# Side-chain variants of a minibinder against Cmr5

The target is the bacterial CRISPR type III-B/RAMP module-associated protein Cmr5.

Target sequence: MGAERRDSQPLLDRLGKLIVEGKDAATYLWQVPDDQATRARLKEVLESIKRESAARGRREMPVLCDELLVALRATPSPQQVDLLQDGFDRLYKMWEAAKTGLL

Starting binder sequence: PANESPEERERRLERKEREQIPGMRRMAKFRFDEILEEGGGEEAYREMKEAVLRNMRRKYALDQGVTERMIEELEKIHDELFPEFRRELAER

Predicted starting complex, target first:
Amino acid sequence: MGAERRDSQPLLDRLGKLIVEGKDAATYLWQVPDDQATRARLKEVLESIKRESAARGRREMPVLCDELLVALRATPSPQQVDLLQDGFDRLYKMWEAAKTGLL
Amino acid sequence: PANESPEERERRLERKEREQIPGMRRMAKFRFDEILEEGGGEEAYREMKEAVLRNMRRKYALDQGVTERMIEELEKIHDELFPEFRRELAER
């Protein structure tokens, strides 16, 4: 606790921030599935997560990002949004587990 | 869903509320910030609010996991954020 509470700022690192941004974008697509600006942003976020996680030596996260990018290319649908939301929940859990082990 | 009891439906909708409501303001602020970055103004903000509410009301009418509380929260959030949007728009 103390090491992560040196001040009152949130403790998300850059990869964690990207994942939260993607979760928010995917949740917005639940409300407005065909919003092109958000879909373009989500693609950029997934590509950034893939690069950052690979640079940190993660093997599973880049694979999941590729799966989500493939899913995102399909026509907007409720099923696509469910896949994206589930995917970001999984990415968050992977990041959280890696953070606990790496501190 | 076929054969869903009223009690099962209520639990499903309550779960959906717990999953979606806590992040609604953050999601609205996400689009708020994008509109400002794109150079959009008050009309773009109103169009965003209208798109969200229209789609969610459609989902509600189709029993697709939306409750009246969710729609009320989204409208409230977008109305509460509008003065903040105007302030930030005036500051750029």

Structures and outcomes alike are computed: a prediction, not an assay, decides each comparison.

1. M27Y replaces a methionine in the binder's first helix that rests against target Tyr28. With M27Y, the binder is predicted to hold the target about as firmly as the starting design, which remains the running best. The tyrosine lies against target Asp24 and Thr27 instead, so one set of contacts appears to be exchanged for another of similar worth.

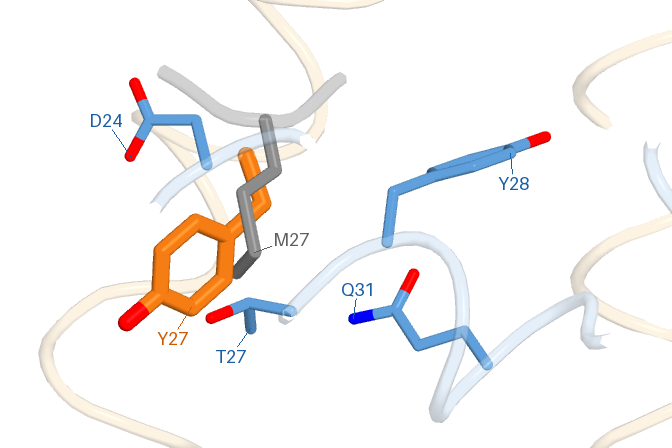
M27Y, with the old side chain in gray, the new one in orange, and target Asp24, Thr27, Tyr28 and Gln31 in blue. Each close-up shows one of several predicted models, with close polar atoms joined by dashes; the description keeps to bonds found in a majority of the models.

2. R31Y changes a first-helix arginine that lies against target Tyr28 and forms a salt bridge with target Asp35. Applied to this binder, it yields a looser predicted binder of the target and is not kept. The variant cannot be placed with confidence, so its contacts are unknown. A likely cause is that tyrosine, though able to pack, offers the aspartate no positive charge.

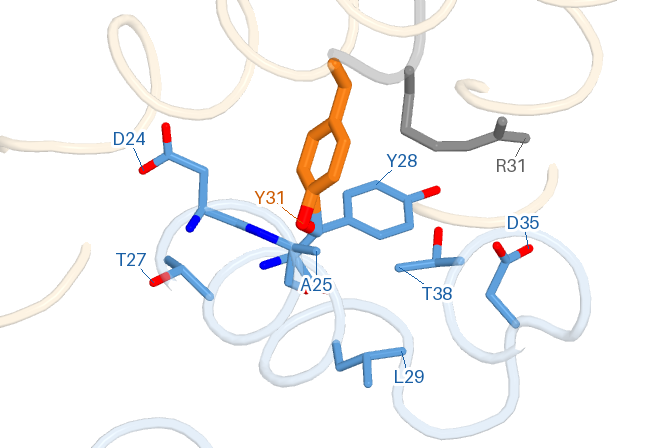
R31Y, with nearby target residues including Tyr28 and Asp35.

3. L36V shortens a first-helix leucine that has no consistent contact with the target. According to the prediction, the L36V variant binds much like the running best, which stands. Valine makes no lasting contact either, so the size difference probably goes unfelt at the interface.

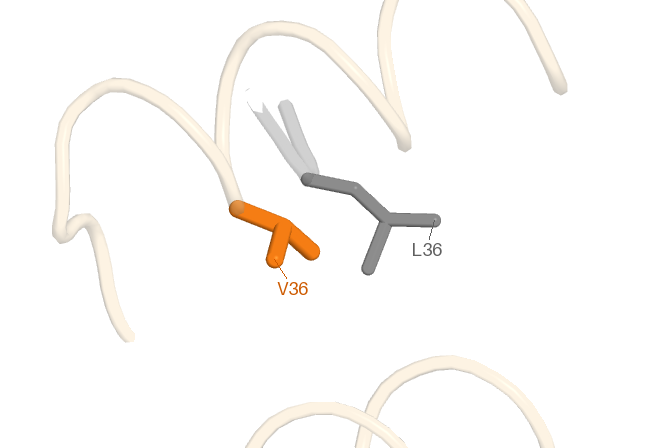
L36V, with no target residue near enough to be drawn.

4. G65T adds a side chain at a binder loop glycine that only grazes target Trp30. With G65T, the binder is expected to hold the target less firmly, and glycine stays. No reliable bound arrangement emerges to explain this. Glycine allows backbone angles that a β-branched threonine resists, so the mutation may distort the loop.

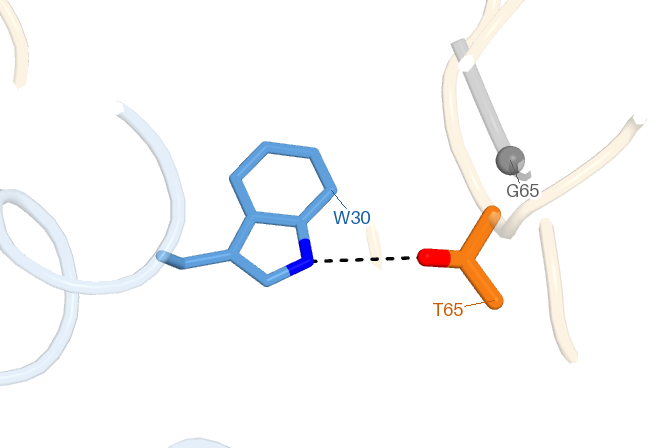
G65T beside target Trp30.

5. M56H alters a methionine in the binder's second helix that presses against target Trp30 and Gln31. In the prediction, M56H yields a far looser binder of the target and is set aside. The histidine's placement is uncertain. A flexible, nonpolar methionine can mould itself to an indole ring, and a rigid, more polar imidazole plausibly cannot reproduce that fit.

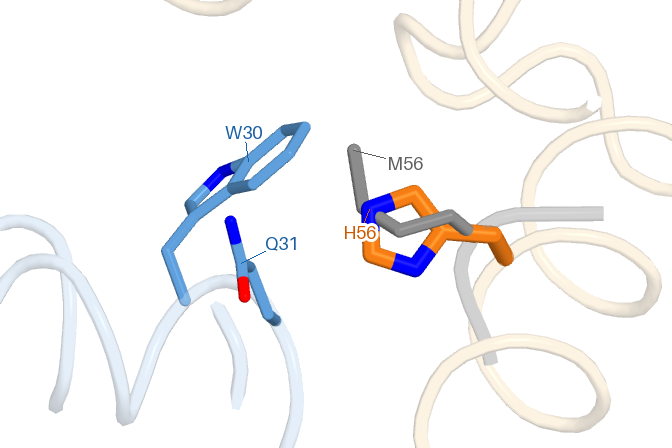
M56H with target Trp30 and Gln31.

6. E34L replaces a first-helix glutamate that only skims target Ala37, Thr38 and Arg41. According to the prediction, the E34L variant binds the target far better than the running best, and it is carried forward. Leucine settles against target Ala37 and Arg41, and binder Phe30 gains contact with target Thr38. Meanwhile, binder Asn55 loses its hydrogen bond to the backbone of target Gln31, and binder Leu74 parts from the same residue. The alanine methyl and the aliphatic stem of the arginine seem to form a nonpolar patch that suits leucine, despite the nearby positive charge.

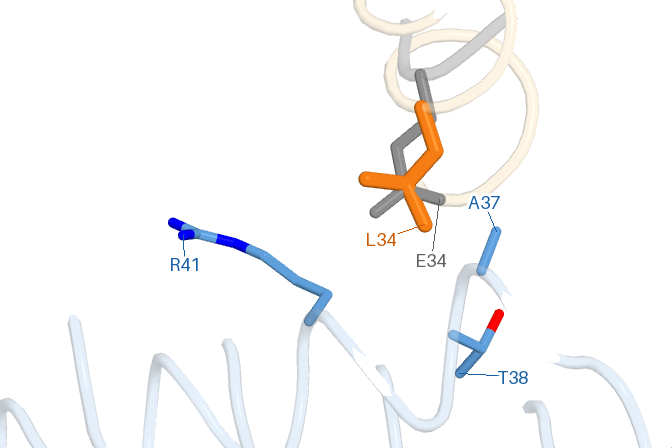
E34L with target Ala37, Thr38 and Arg41.

7. F30V changes the first-helix phenylalanine that sits against target Ala25, Thr38 and Arg41. With F30V, the modelled binder holds the target far less firmly, so the mutation is dropped. Valine merely brushes target Asp24. It is probably too short to span the surface that the aromatic ring covers.

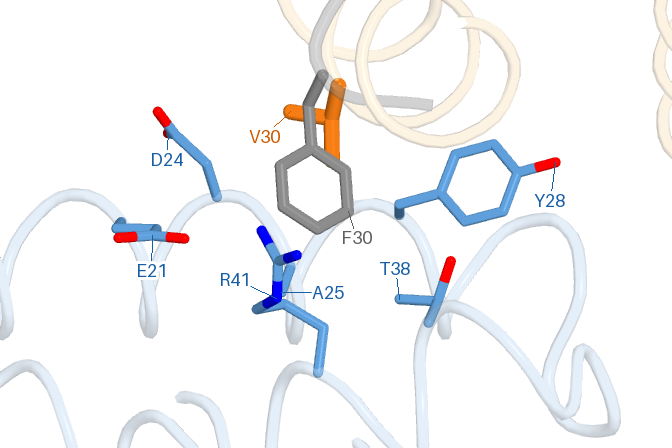
F30V among target Glu21, Asp24, Ala25, Tyr28, Thr38 and Arg41.

8. F30S puts a small polar residue in place of the same ring, with its contacts to target Ala25, Thr38 and Arg41. Applied to this binder, it yields a looser predicted binder, and phenylalanine stays. Serine finds no stable partner, and binder Met27 loses a contact with target Asp24. Loss of the ring's packing is again the likely cause, although the contacts do not explain why serine costs less than valine.

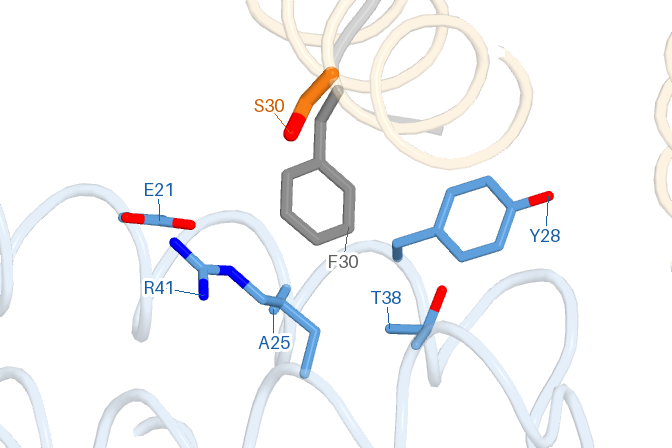
F30S among target Glu21, Ala25, Tyr28, Thr38 and Arg41.

9. Q20L replaces a first-helix glutamine that leans on target Trp30. According to the prediction, the Q20L variant binds about as well as the running best, and it is not adopted. Leucine meets the same tryptophan, which suggests that this contact does not depend on the amide.

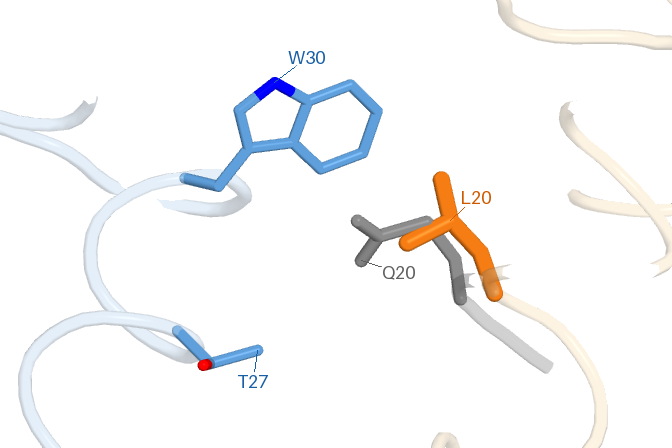
Q20L with target Thr27 and Trp30.

10. K16V changes a first-helix lysine that, in the running best, makes only glancing contact with target Trp30. With K16V, the binder is computed to hold the target about as firmly, and lysine is retained. Valine has no persistent contact, and binder Gln20 also slips off the tryptophan. These contacts appear to contribute little.

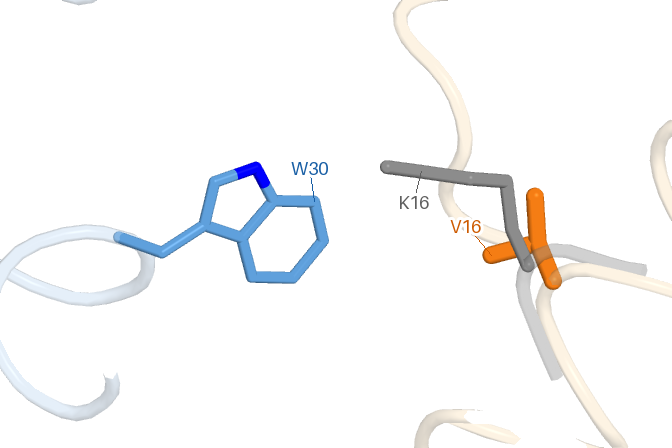
K16V near target Trp30.

11. V66L lengthens a binder loop valine that rests on target Trp30. The mutation yields a binder predicted to be roughly equivalent to the running best, which is unchanged. Although larger, leucine scarcely meets the indole, so close packing from this position seems dispensable.

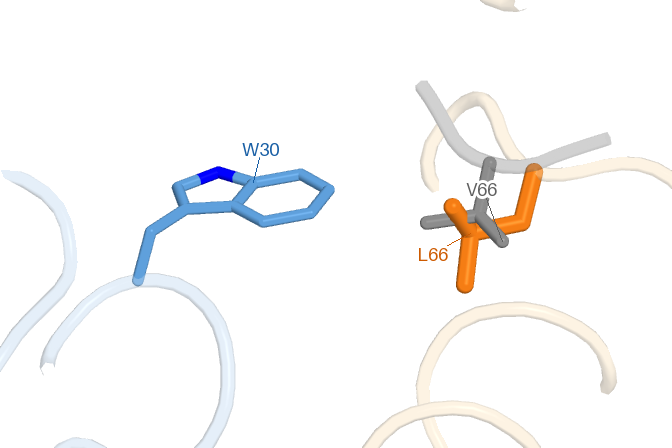
V66L near target Trp30.

12. V52M replaces a second-helix valine tucked against target Tyr28 and Val32. According to the prediction, the V52M variant binds worse than the running best, and it is not kept. Methionine contacts target Gln31 instead. Binder Arg26, Met27 and Phe30 pick up contacts with target Val20, Gln31 and Glu21, respectively, while binder Lys59 leaves target Trp30. The longer chain probably does not fit the valine's space and shifts the interface, at a cost the added contacts do not repay.

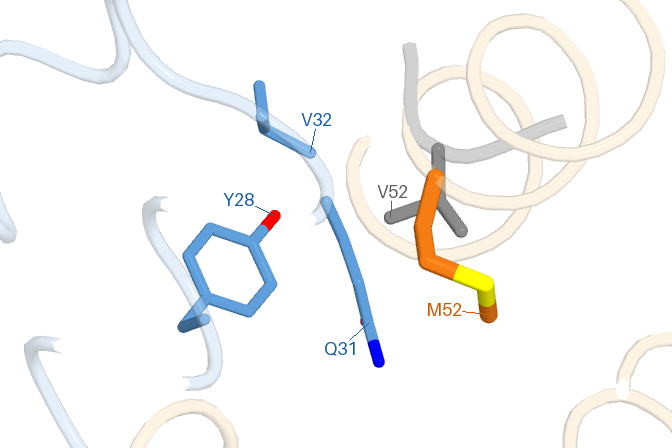
V52M with target Tyr28, Gln31 and Val32.

13. E68V removes the charge from a glutamate in the binder's third helix that has no regular partner on the target. With E68V, the binder is predicted to hold the target about as firmly, and the running best stands. Valine likewise makes no sustained contact, which probably explains the indifference.

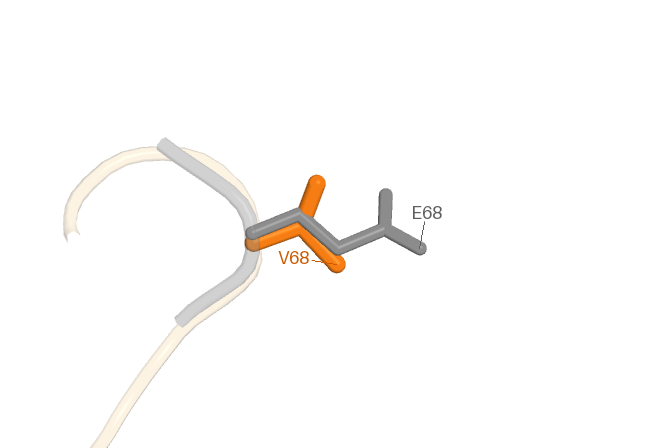
E68V, with no target residue within drawing distance.

14. L34D puts a short acidic side chain in place of the first-helix leucine that covers target Ala37 and Arg41. Applied to this binder, it yields a far looser binder in the prediction and is discarded. Aspartate forms a salt bridge with target Arg41. Binder Asn55 and Leu74 regain their contacts with target Gln31, and binder Phe30 loses target Thr38, reversing the shifts seen with E34L. An ion pair must pay for stripping water from both charges, and here it seems a poor substitute for nonpolar packing.

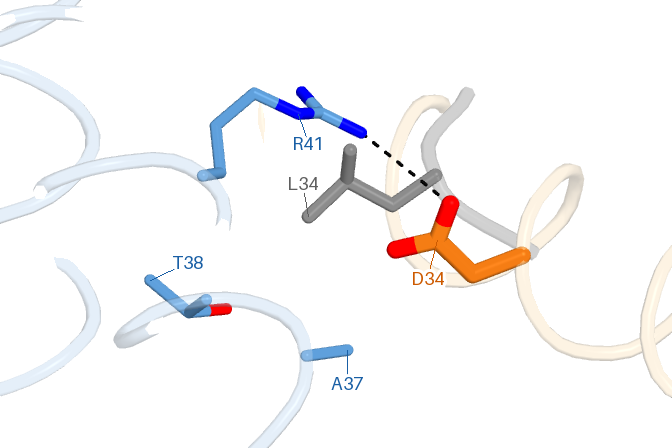
L34D with target Ala37, Thr38 and Arg41.

15. L34Y exchanges the same leucine, lying against target Ala37 and Arg41, for an aromatic residue. According to the prediction, the L34Y variant binds far worse than the running best, so leucine remains. Tyrosine keeps the contact with target Ala37 but not with Arg41. Shape evidently may matter as much as the absence of charge, since the long, flat ring seems to fit this patch poorly.

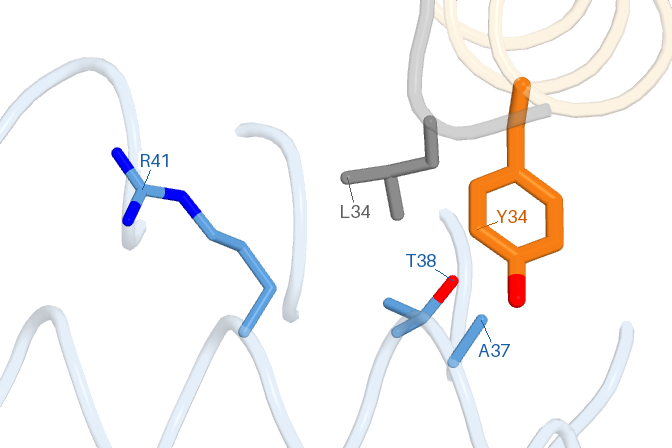
L34Y with target Ala37, Thr38 and Arg41.

16. M27A trims the first-helix methionine, which now touches target Asp24, Thr27 and Tyr28, to a methyl group. With M27A, the binder is predicted to hold the target more firmly, and the mutation joins E34L in the running best. Alanine still meets target Thr27 and Tyr28. Binder Gln20 gains a hydrogen bond to target Gln85, binder Phe30 reaches target Glu21, and binder Met48 meets target Tyr28. A small, helix-favoring residue may let its neighbours settle closer than either methionine or tyrosine allows.

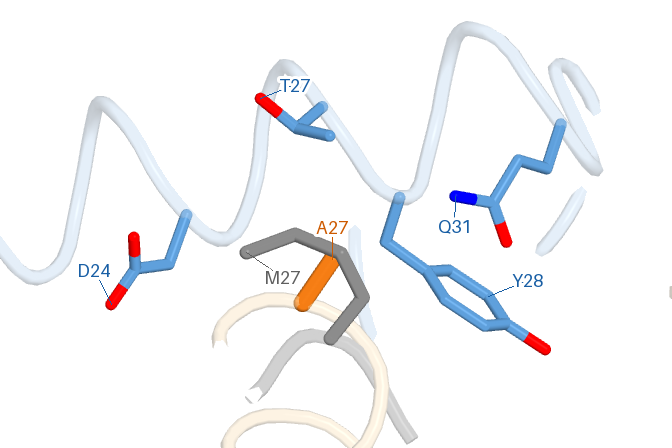
M27A with target Asp24, Thr27, Tyr28 and Gln31.

17. Q20M replaces the first-helix glutamine that now both rests on target Trp30 and hydrogen-bonds to target Gln85. It yields a binder computed to be about equivalent to the running best and is not carried forward. Methionine keeps the tryptophan contact without the hydrogen bond, so that bond is unlikely to be the main source of the gain from M27A.

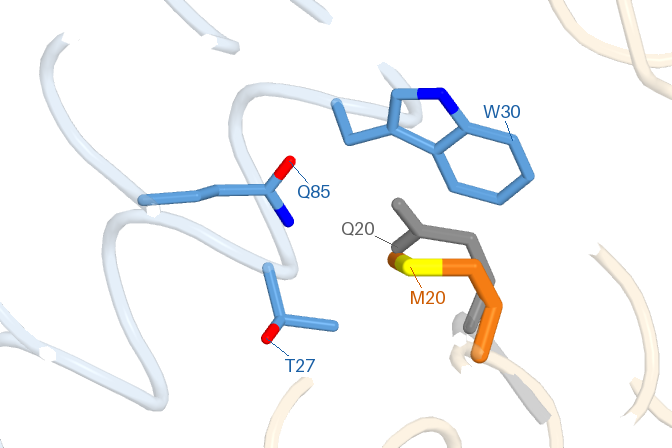
Q20M with target Thr27, Trp30 and Gln85.

18. L74I moves the branch point of a third-helix leucine that touches target Gln31. According to the prediction, the L74I variant binds essentially no differently from the running best, and leucine stays. Isoleucine touches the same glutamine, which apparently accepts either shape.

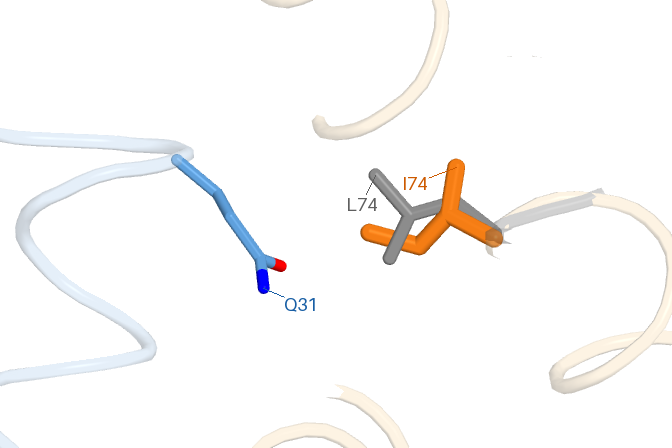
L74I beside target Gln31.

The best design overall is E34L/M27A. It is predicted to bind far better than the starting design, and its interface is modelled with confidence.

Final binder sequence: PANESPEERERRLERKEREQIPGMRRAAKFRFDLILEEGGGEEAYREMKEAVLRNMRRKYALDQGVTERMIEELEKIHDELFPEFRRELAER

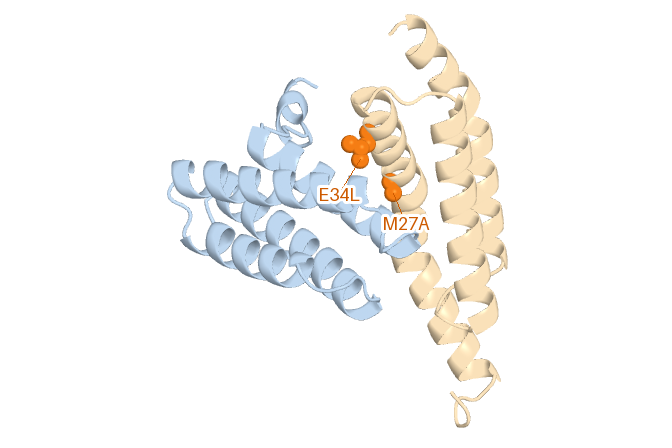
The whole final complex, with the target in pale blue, the binder in pale orange and the side chains changed by E34L/M27A as orange spheres.

The predictions favor a binder that covers the target's nonpolar patches with side chains of closely matched size. On the binder's first helix, they favor leucine at position 34 against target Ala37 and Arg41, where glutamate, aspartate and tyrosine all fare far worse. They favor the ring of binder Phe30, which spans target Glu21, Asp24, Ala25, Thr38 and Arg41, and a small alanine at binder position 27 against target Thr27 and Tyr28. At binder position 31, arginine is preferred to tyrosine, probably because it both packs against target Tyr28 and pairs with target Asp35.

On the binder's second helix, the predictions favor compact Val52 against target Tyr28 and Val32, and flexible Met56 against target Trp30 and Gln31. In the following loop, they prefer Gly65 to threonine. Binder Arg26 and Glu37 form modelled salt bridges with target Asp24 and Arg41, respectively, but no trial tests their worth. Binder positions 16, 20, 36, 66, 68 and 74 tolerate the mutations tried without benefiting from them.

The changes to avoid in the binder, on these predictions, are shrinking Phe30, placing an acid or a bulky ring at position 34, lengthening Val52, and trading Arg31 or Met56 for a polar ring. An added salt bridge or extra contacts elsewhere do not improve predicted binding in these trials when they come at the expense of well-fitted packing.